Interviewer: The starting design is a nanobody against a putative pre-16S rRNA nuclease from a candidate division Zixibacteria bacterium.

Target, possibly one domain of the protein: MLTVLMLHMANGLRIYLRMRIMAIDFGTKKIGLAFTDPTLSFVSRTLTLRVKSEKEAAQKAVEFVSSEDVHKIILGYPLNDDGTKSEMTHRVEDFRKRLEQLVDIEIEYSDERYTSEEAEKYLHQMGKSIKGNKNRIDAISAALILNDYLGEQRR

Starting nanobody: EVQLVESGGGLVQPGGSLRLSCAASGSISRIFRMAWYRQAPGKGRELVAGIFSDGSTRYADSVKGRFTISRDNAKNTLYLQMNSLRPEDTAVYYCAFRGLDPSGLHLNYYWGQGTLVTVSS

A model of the two together, with the target as the first chain:
């Protein structure tokens, strides 16, 4: 009885442990990923993955959901400047459907109409060439998406 | 703790002008971007205008030619000059700063509490 109670307490404690949030900047050839720290305070890791298809993109992203203990995904939603859907918006919607088939965690859209432009300017302000760092734009975009979300939660 | 405080909102007739201000209380180690957002009743929040540390700007299509974002480097204050106001501009306006926290280690996005702008006769 005591051993079973201690197991329930340990399992209950694990259920209450904070888990990471992952942001995704989806693209057809590359995806940017960003992760919070376990306390959901800041962006602690970013990376870019090369992908050959939407299926591969989803499979790779889901591997990180498990390995990083992700409980929520923030997915960039790249509307046109006037707020209408673009071709990329539709691809992101298809990508979301594929993610939903693979994981049972919350997925929330984040407006990213200007995220790529901001990522380029951020890289420049940090003193890095865009030509030498093009593959980092997607990771930086994902970091900005996640940073926006965290800031909104603190408001 | 860093707080952003907006001011300059109010009631104005169509065609009128307002100037919004945003000041930080506390210190932000390094600022990369400042922006104005707005949120009308029953709508999502939208970017109105942004300004980067290099001085370049970005405007929503709906406000181009009518609104001007600027900053005062000496006062570290953000402004939004709003001209030719329309009823559709009625919203709560928020400023937001992207910068490093006081430690200089982590990127934060700081938000103000908002200032109401009402455009009506």
């Amino acid at each position: 009885m005591l051993t079973v109670l201690m197991l329930h307490m340990a399992n209950g404690l694990r259920i209450y442990l904070r888990m990471r949030i992952m942001a995704i900047d989806f693209g057809t050839k590359k995806i940017g990923l960003a992760f919070t720290d376990p306390t959901l305070s800041f962006v602690s890791r970013t990376l870019t993955l090369r992908v050959k298809s939407e299926k591969e993109a989803a499979q790779k992203a889901v591997e990180f959901v498990s390995s990083e203990d992700v409980h929520k995904i923030i997915l960039g939603y790249p509307l046109n400047d006037d707020g209408t859907k673009s071709e990329m918006t539709h691809r992101v919607e298809d990508f979301r459907k594929r993610l939903e088939q693979l994981v049972d965690i919350e997925i929330e859209y984040s407006d990213e109409r200007y995220t790529s432009e901001e990522a380029e300017k951020y890289l420049h302000q940090m003193g890095k060439s865009i030509k030498g760092n093009k593959n980092r734009i997607d990771a930086i975009s994902a970091a900005l998406i996640l940073n926006d979300y965290l800031g909104e939660q603190r408001r | 703790e860093v707080q952003l405080v907006e001011s300059g909102g109010g009631l104005v007739q169509p065609g009128g002008s307002l100037r919004l201000s945003c000041a930080a209380s506390g210190s932000i180690s390094r600022i990369f971007r400042m922006a104005w957002y707005r949120q009308a009743p029953g709508k999502g929040r939208e970017l109105v205008a942004g300004i980067f540390s290099d001085g370049s700007t970005r405007y929503a299509d709906s406000v181009k030619g009518r609104f001007t974002i600027s900053r005062d480097n000496a006062k570290n204050t953000l402004y939004l000059q709003m001209n030719s106001l329309r009823p559709e501009d009625t919203a709560v306006y928020y400023c937001a700063f992207r910068g490093l926290d006081p430690s200089g280690l982590h990127l934060n996005y700081y938000w103000g509490q908002g200032t109401l702008v009402t455009v009506s006769s």

How does it sit?

Designer: Mostly against the target's helices. With each chain numbered sequentially, CDR1 places F32 against target Y122, Q125 and M126, and R33 against target E118. CDR2 meets target E117, K121 and Q125, while CDR3 reaches target F42, L144, N147 and D148. Framework residues, including L47 and W111, also touch the target. These structures are computed, and every verdict reflects a predicted interface score, with no affinity measured.

Interviewer: Each step builds on the running best, initially this design. What does R98D/L107W do?

Designer: It is far inferior by the score. In CDR3, R98 forms salt bridges with target E118 and D148, and L107 rests against target Y122 and N147. The variant has no reliable predicted placement. Aspartate probably repels those acids, but the tryptophan's bulk could also matter.

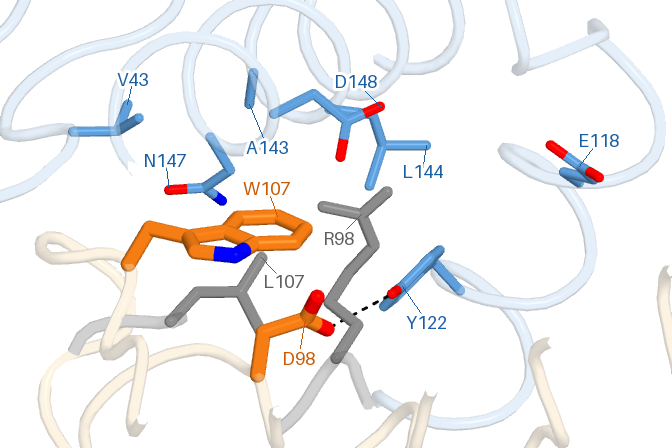
R98D/L107W near target E118, Y122, N147 and D148, with old side chains gray, new ones orange and target residues blue. Dashes in these pictures mark polar contacts in a single prediction; the description keeps to bonds found in a majority of the models.

Interviewer: What about F32M, in CDR1?

Designer: That change is inferior by the score. Phenylalanine spans target Y122, Q125 and M126, whereas methionine keeps only Y122. Binder R30 also loses its hydrogen bond to the target's Q125 backbone. A broad ring seems to cover this patch better than a flexible chain.

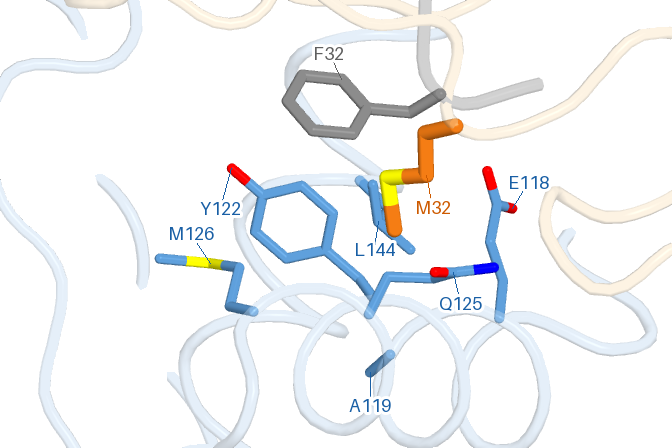
F32M beside target Y122, Q125 and M126.

Interviewer: And R98L?

Designer: By the score, it is far inferior. Besides its salt bridges, the arginine lies against target L144 and hydrogen-bonds to target N147. Leucine offers neither charge nor a side-chain hydrogen bond, which likely explains why this variant cannot be placed with confidence.

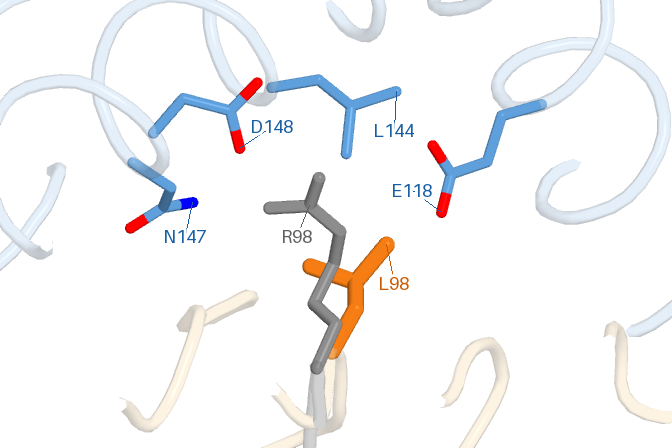
R98L among target E118, L144, N147 and D148.

Interviewer: How does Y109R fare, in CDR3?

Designer: It is superior by the score and becomes the running best. Arginine keeps tyrosine's contact with target N147 and D148, reaches target G151, and adds a salt bridge to D148. Matching that negative charge is a plausible source of the gain.

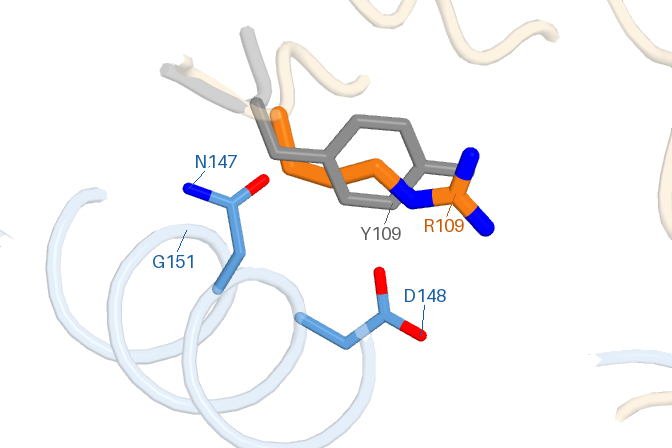
Y109R with target N147, D148 and G151.

Interviewer: What happens with F52Y, in CDR2?

Designer: The score is about level, so F52 stays. Either ring lies against target E118 and K121, and the added hydroxyl appears to gain nothing.

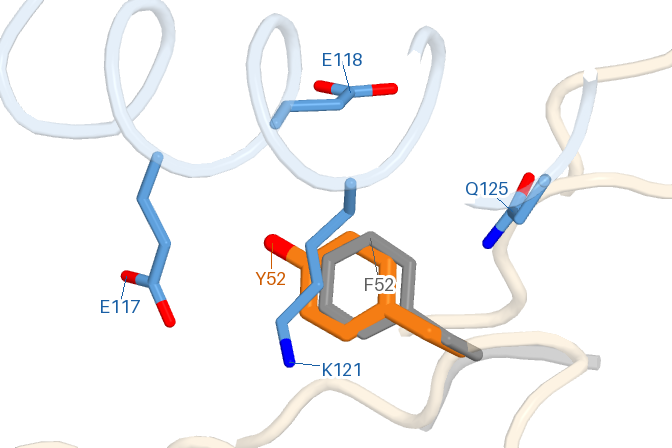
F52Y near target E117, E118, K121 and Q125.

Interviewer: And F52L/S56N, in the same loop?

Designer: This pair comes out far inferior by the score. In the running best, F52 covers target E118 and K121 while binder S56 hydrogen-bonds to that lysine. The variant has no dependable binding position. Losing the flat ring may be responsible, but neither change is isolated.

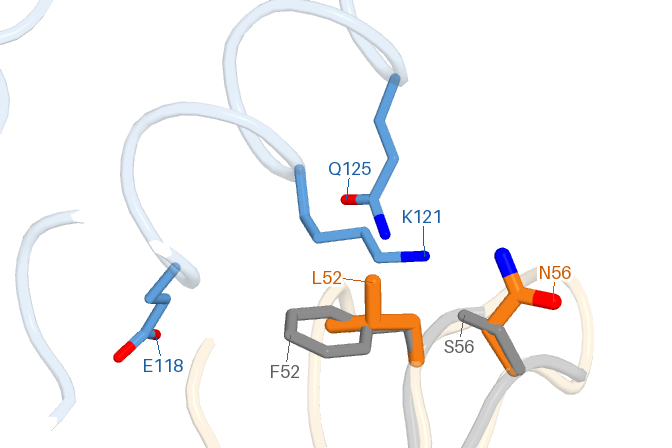
F52L/S56N laid onto the earlier design's pose, with target E118, K121 and Q125.

Interviewer: What does S53G do, also in CDR2?

Designer: The score rates it superior, and the running best now carries S53G/Y109R. Serine's hydrogen bond to target Q125 gives way to one from the glycine backbone, and binder F52 gains contact with target E117. Glycine's flexibility may let the loop settle more comfortably against the helix.

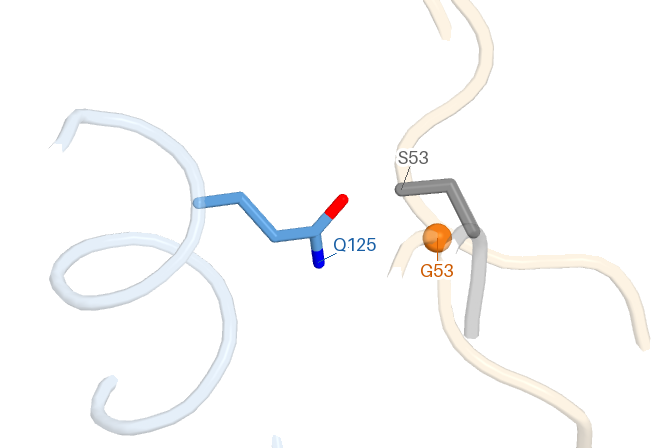
S53G next to target Q125.

Interviewer: How about R30F/R98L?

Designer: Far inferior by the score. Beforehand, R30 in CDR1 hydrogen-bonds to the backbone of target Q125, and binder R98 bridges target E118 and D148. Afterward, the predicted arrangement is uncertain. R98L alone had a similar effect, so this says little about R30F.

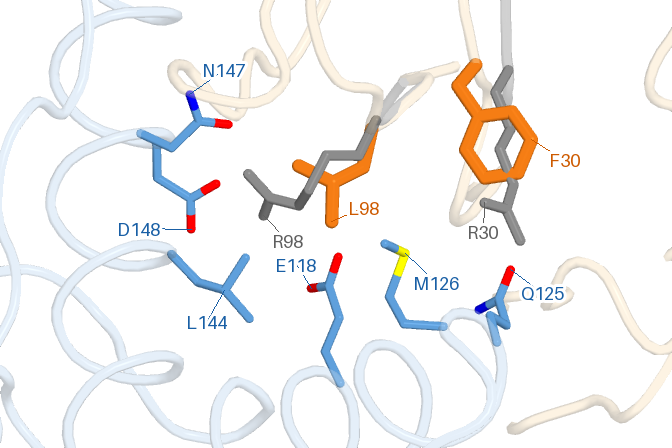
R30F/R98L laid onto the earlier design's pose, with target E118, Q125, M126 and D148.

Interviewer: What comes of R33L/R58T?

Designer: The result is far inferior by the score. R33 in CDR1 pairs with target E118, while R58 in CDR2 pairs with target D81 and E117 and leans on target Y114. With both replaced, no convincing complex emerges. Removing so much positive charge from an acidic face probably hurts, though the share of each change is unknown.

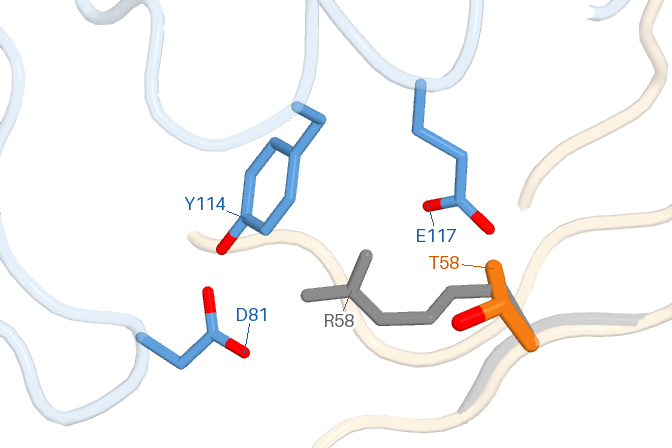
R58T laid onto the earlier design's pose, with target D81, Y114 and E117.

Interviewer: And F32V/F52I?

Designer: That step is far inferior by the score. Binder F32 covers target Y122, Q125 and M126, and binder F52 covers target E117, E118 and K121. The variant cannot be positioned reliably. Valine and isoleucine are still hydrophobic, which suggests that ring size or shape matters at one or both sites.

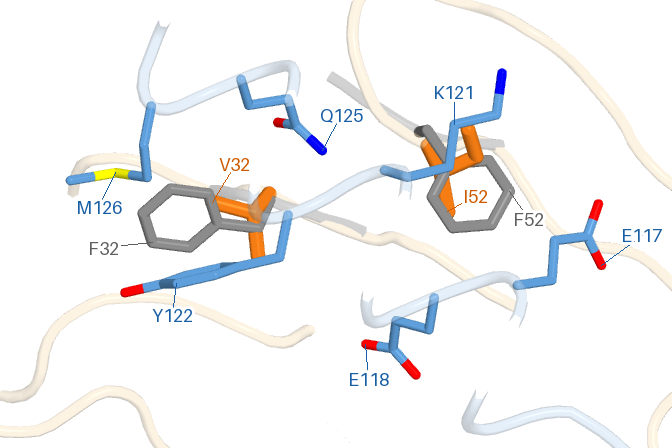
F32V/F52I laid onto the earlier design's pose, with target E118, K121, Y122 and M126.

Interviewer: What about H106F, in CDR3?

Designer: The score puts it far inferior to the running best. Both histidine and phenylalanine touch F42 in a target loop. Elsewhere, binder R98 loses its close packing against target E118, but the contacts do not explain so large a drop.

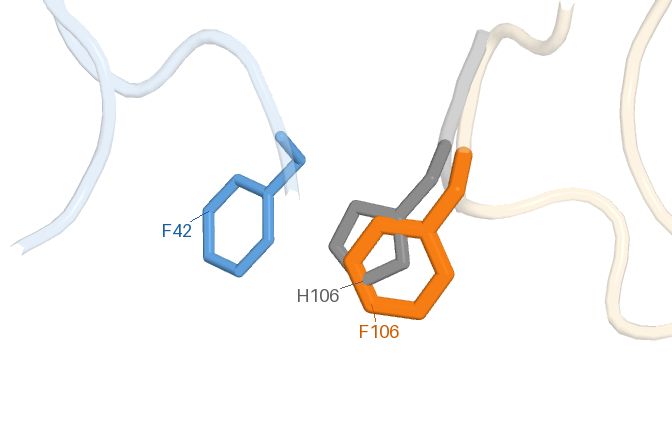
H106F beside target F42.

Interviewer: How does S56T/R98K compare?

Designer: It ranks far inferior by the score. Binder S56 hydrogen-bonds to target K121, and binder R98 links target E118, N147 and D148. Although the hydroxyl and the charge are retained, the variant's placement is doubtful. Lysine may be unable to reach several partners as arginine's broad tip does, but threonine could contribute too.

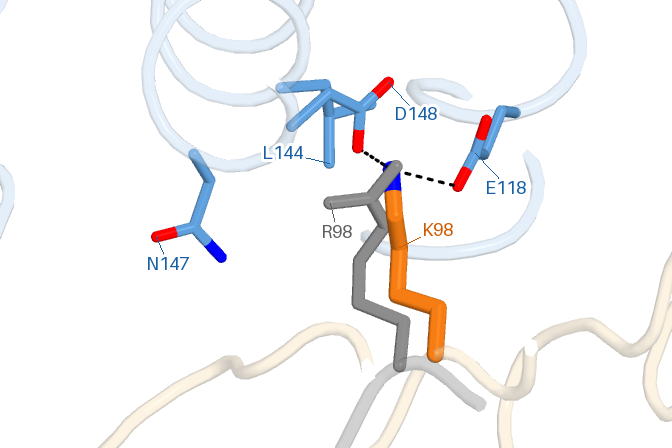
R98K among target E118, L144, N147 and D148.

Interviewer: And D54L/R58S, both in CDR2?

Designer: By the score, that combination is far inferior. It removes the side chains that form salt bridges from binder D54 to target K121 and from binder R58 to target D81 and E117, and no trustworthy arrangement is predicted. Lost charge pairing is a reasonable explanation, without singling out either position.

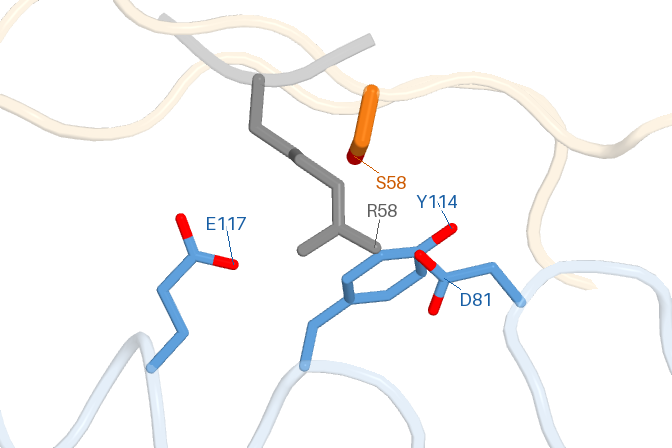
R58S near target D81, Y114 and E117.

Interviewer: What does R98T/N108L give?

Designer: A design far inferior by the score, with no settled position on the target. N108 in CDR3 only grazes target N147 and R154, whereas binder R98 is tied to target E118 and D148. The short, neutral threonine is the likelier cause, though this step cannot separate them.

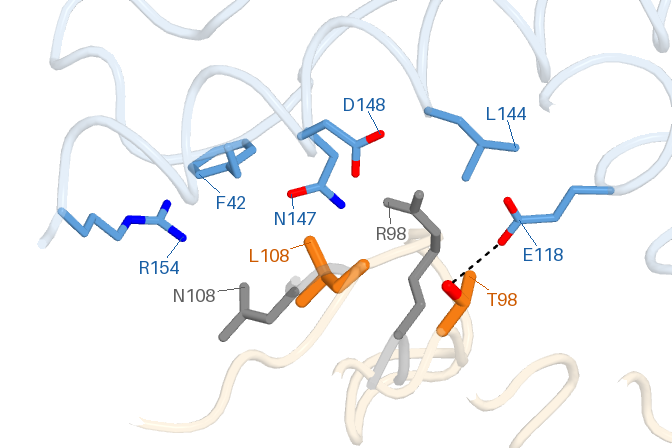
R98T/N108L with target E118, N147, D148 and R154.

Interviewer: How about F32N?

Designer: It proves far inferior by the score. A small polar amide replaces the ring lying across target Y122, Q125 and M126, and the binding position becomes uncertain. Together with the methionine result, this suggests the patch favors a large, flat, nonpolar partner.

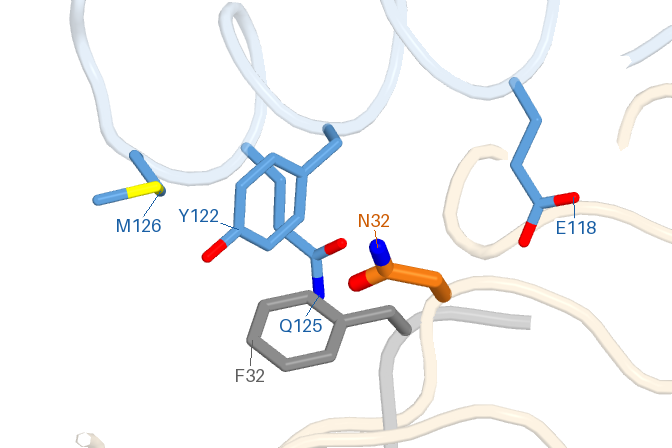
F32N near target Y122, Q125 and M126.

Interviewer: And R33W?

Designer: That change is far inferior by the score. Tryptophan still touches target E118 but cannot form arginine's salt bridge. Binder R109 picks up a bridge to that acid, yet binder R45 loses its bridge to target E152, and binder R98 its hydrogen bond to target N147. The bulky, neutral ring seems to unsettle the wider interface.

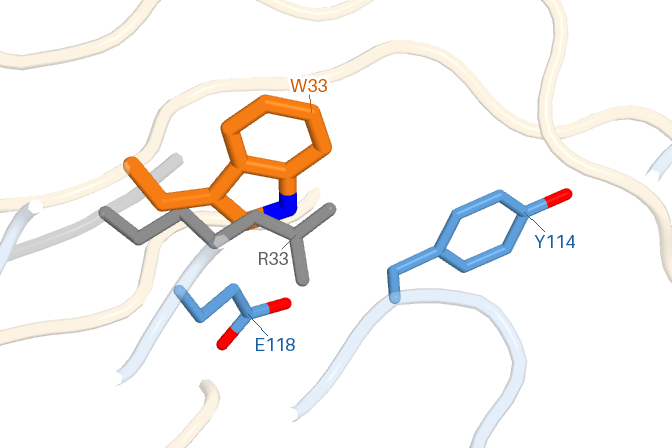
R33W beside target Y114 and E118.

Interviewer: What happens with H106Y?

Designer: Tyrosine is far inferior by the score. It rests on target F42 as histidine does, while packing is lost between binder F52 and target E117, and between binder R98 and target E118. Since phenylalanine also fares poorly, histidine's smaller ring or its nitrogens may matter, but the contacts leave the reason open.

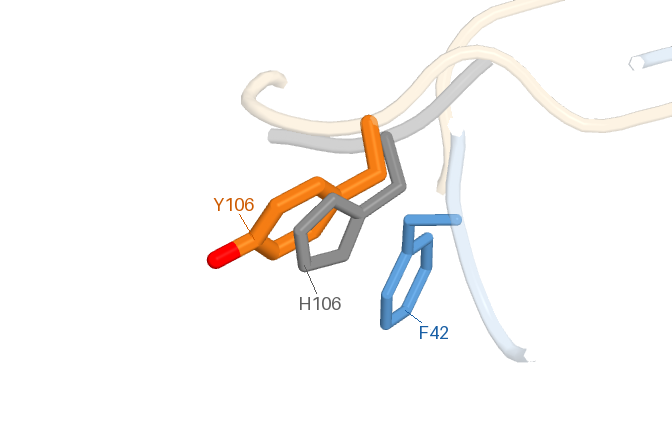
H106Y next to target F42.

Interviewer: And R58Q/R109Q?

Designer: The pair is superior by the score and becomes the running best. At binder position 58, salt bridges to target D81 and E117 give way to packing and a hydrogen bond with E117. Binder Q109 trades the salt bridge to target D148 for a hydrogen bond, and its backbone bonds to target N147. Framework E46 gains a salt bridge to target R113, although binder D61 comes close to the like-charged target D81. Neutral hydrogen bonding apparently can serve at these sites, but neither change can be credited alone.

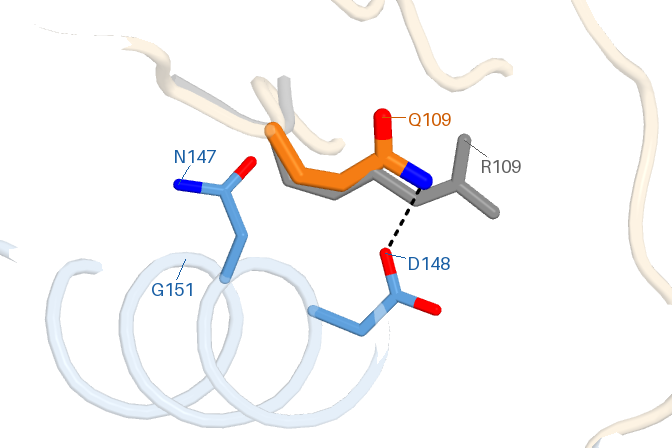
R109Q with target N147, D148 and G151.

Interviewer: Which design is best overall?

Designer: The one carrying S53G/R58Q/Y109Q relative to the start. It is far superior to the starting design by the score, and its interface is predicted with confidence.

Final nanobody: EVQLVESGGGLVQPGGSLRLSCAASGSISRIFRMAWYRQAPGKGRELVAGIFGDGSTQYADSVKGRFTISRDNAKNTLYLQMNSLRPEDTAVYYCAFRGLDPSGLHLNQYWGQGTLVTVSS

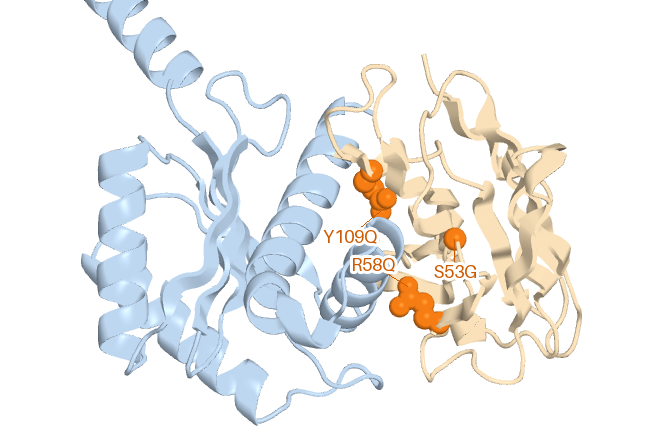
The whole final complex, with the target pale blue, the binder pale orange and the changes S53G/R58Q/Y109Q as orange spheres.

Interviewer: So what does this target want from a binder?

Designer: The predictions favor arginines at binder positions 33 and 98, both facing target E118, with R98 also reaching target D148. They favor phenylalanine at binder 32 over target Y122, Q125 and M126, and histidine at binder 106 against target F42. At binder 52, phenylalanine and tyrosine serve about equally.

Around that core, they favor glycine at binder 53 and, as a pair, glutamines at 58 and 109 that hydrogen-bond to target E117 and D148. Binder D54 and S56 remain as partners for target K121, though neither is changed alone.

They argue against replacing R33 or R98, giving up the ring at 32, or putting phenylalanine or tyrosine at 106. Aliphatic residues at 52 and short side chains at 58 also look unfavorable, but that evidence comes only from paired changes.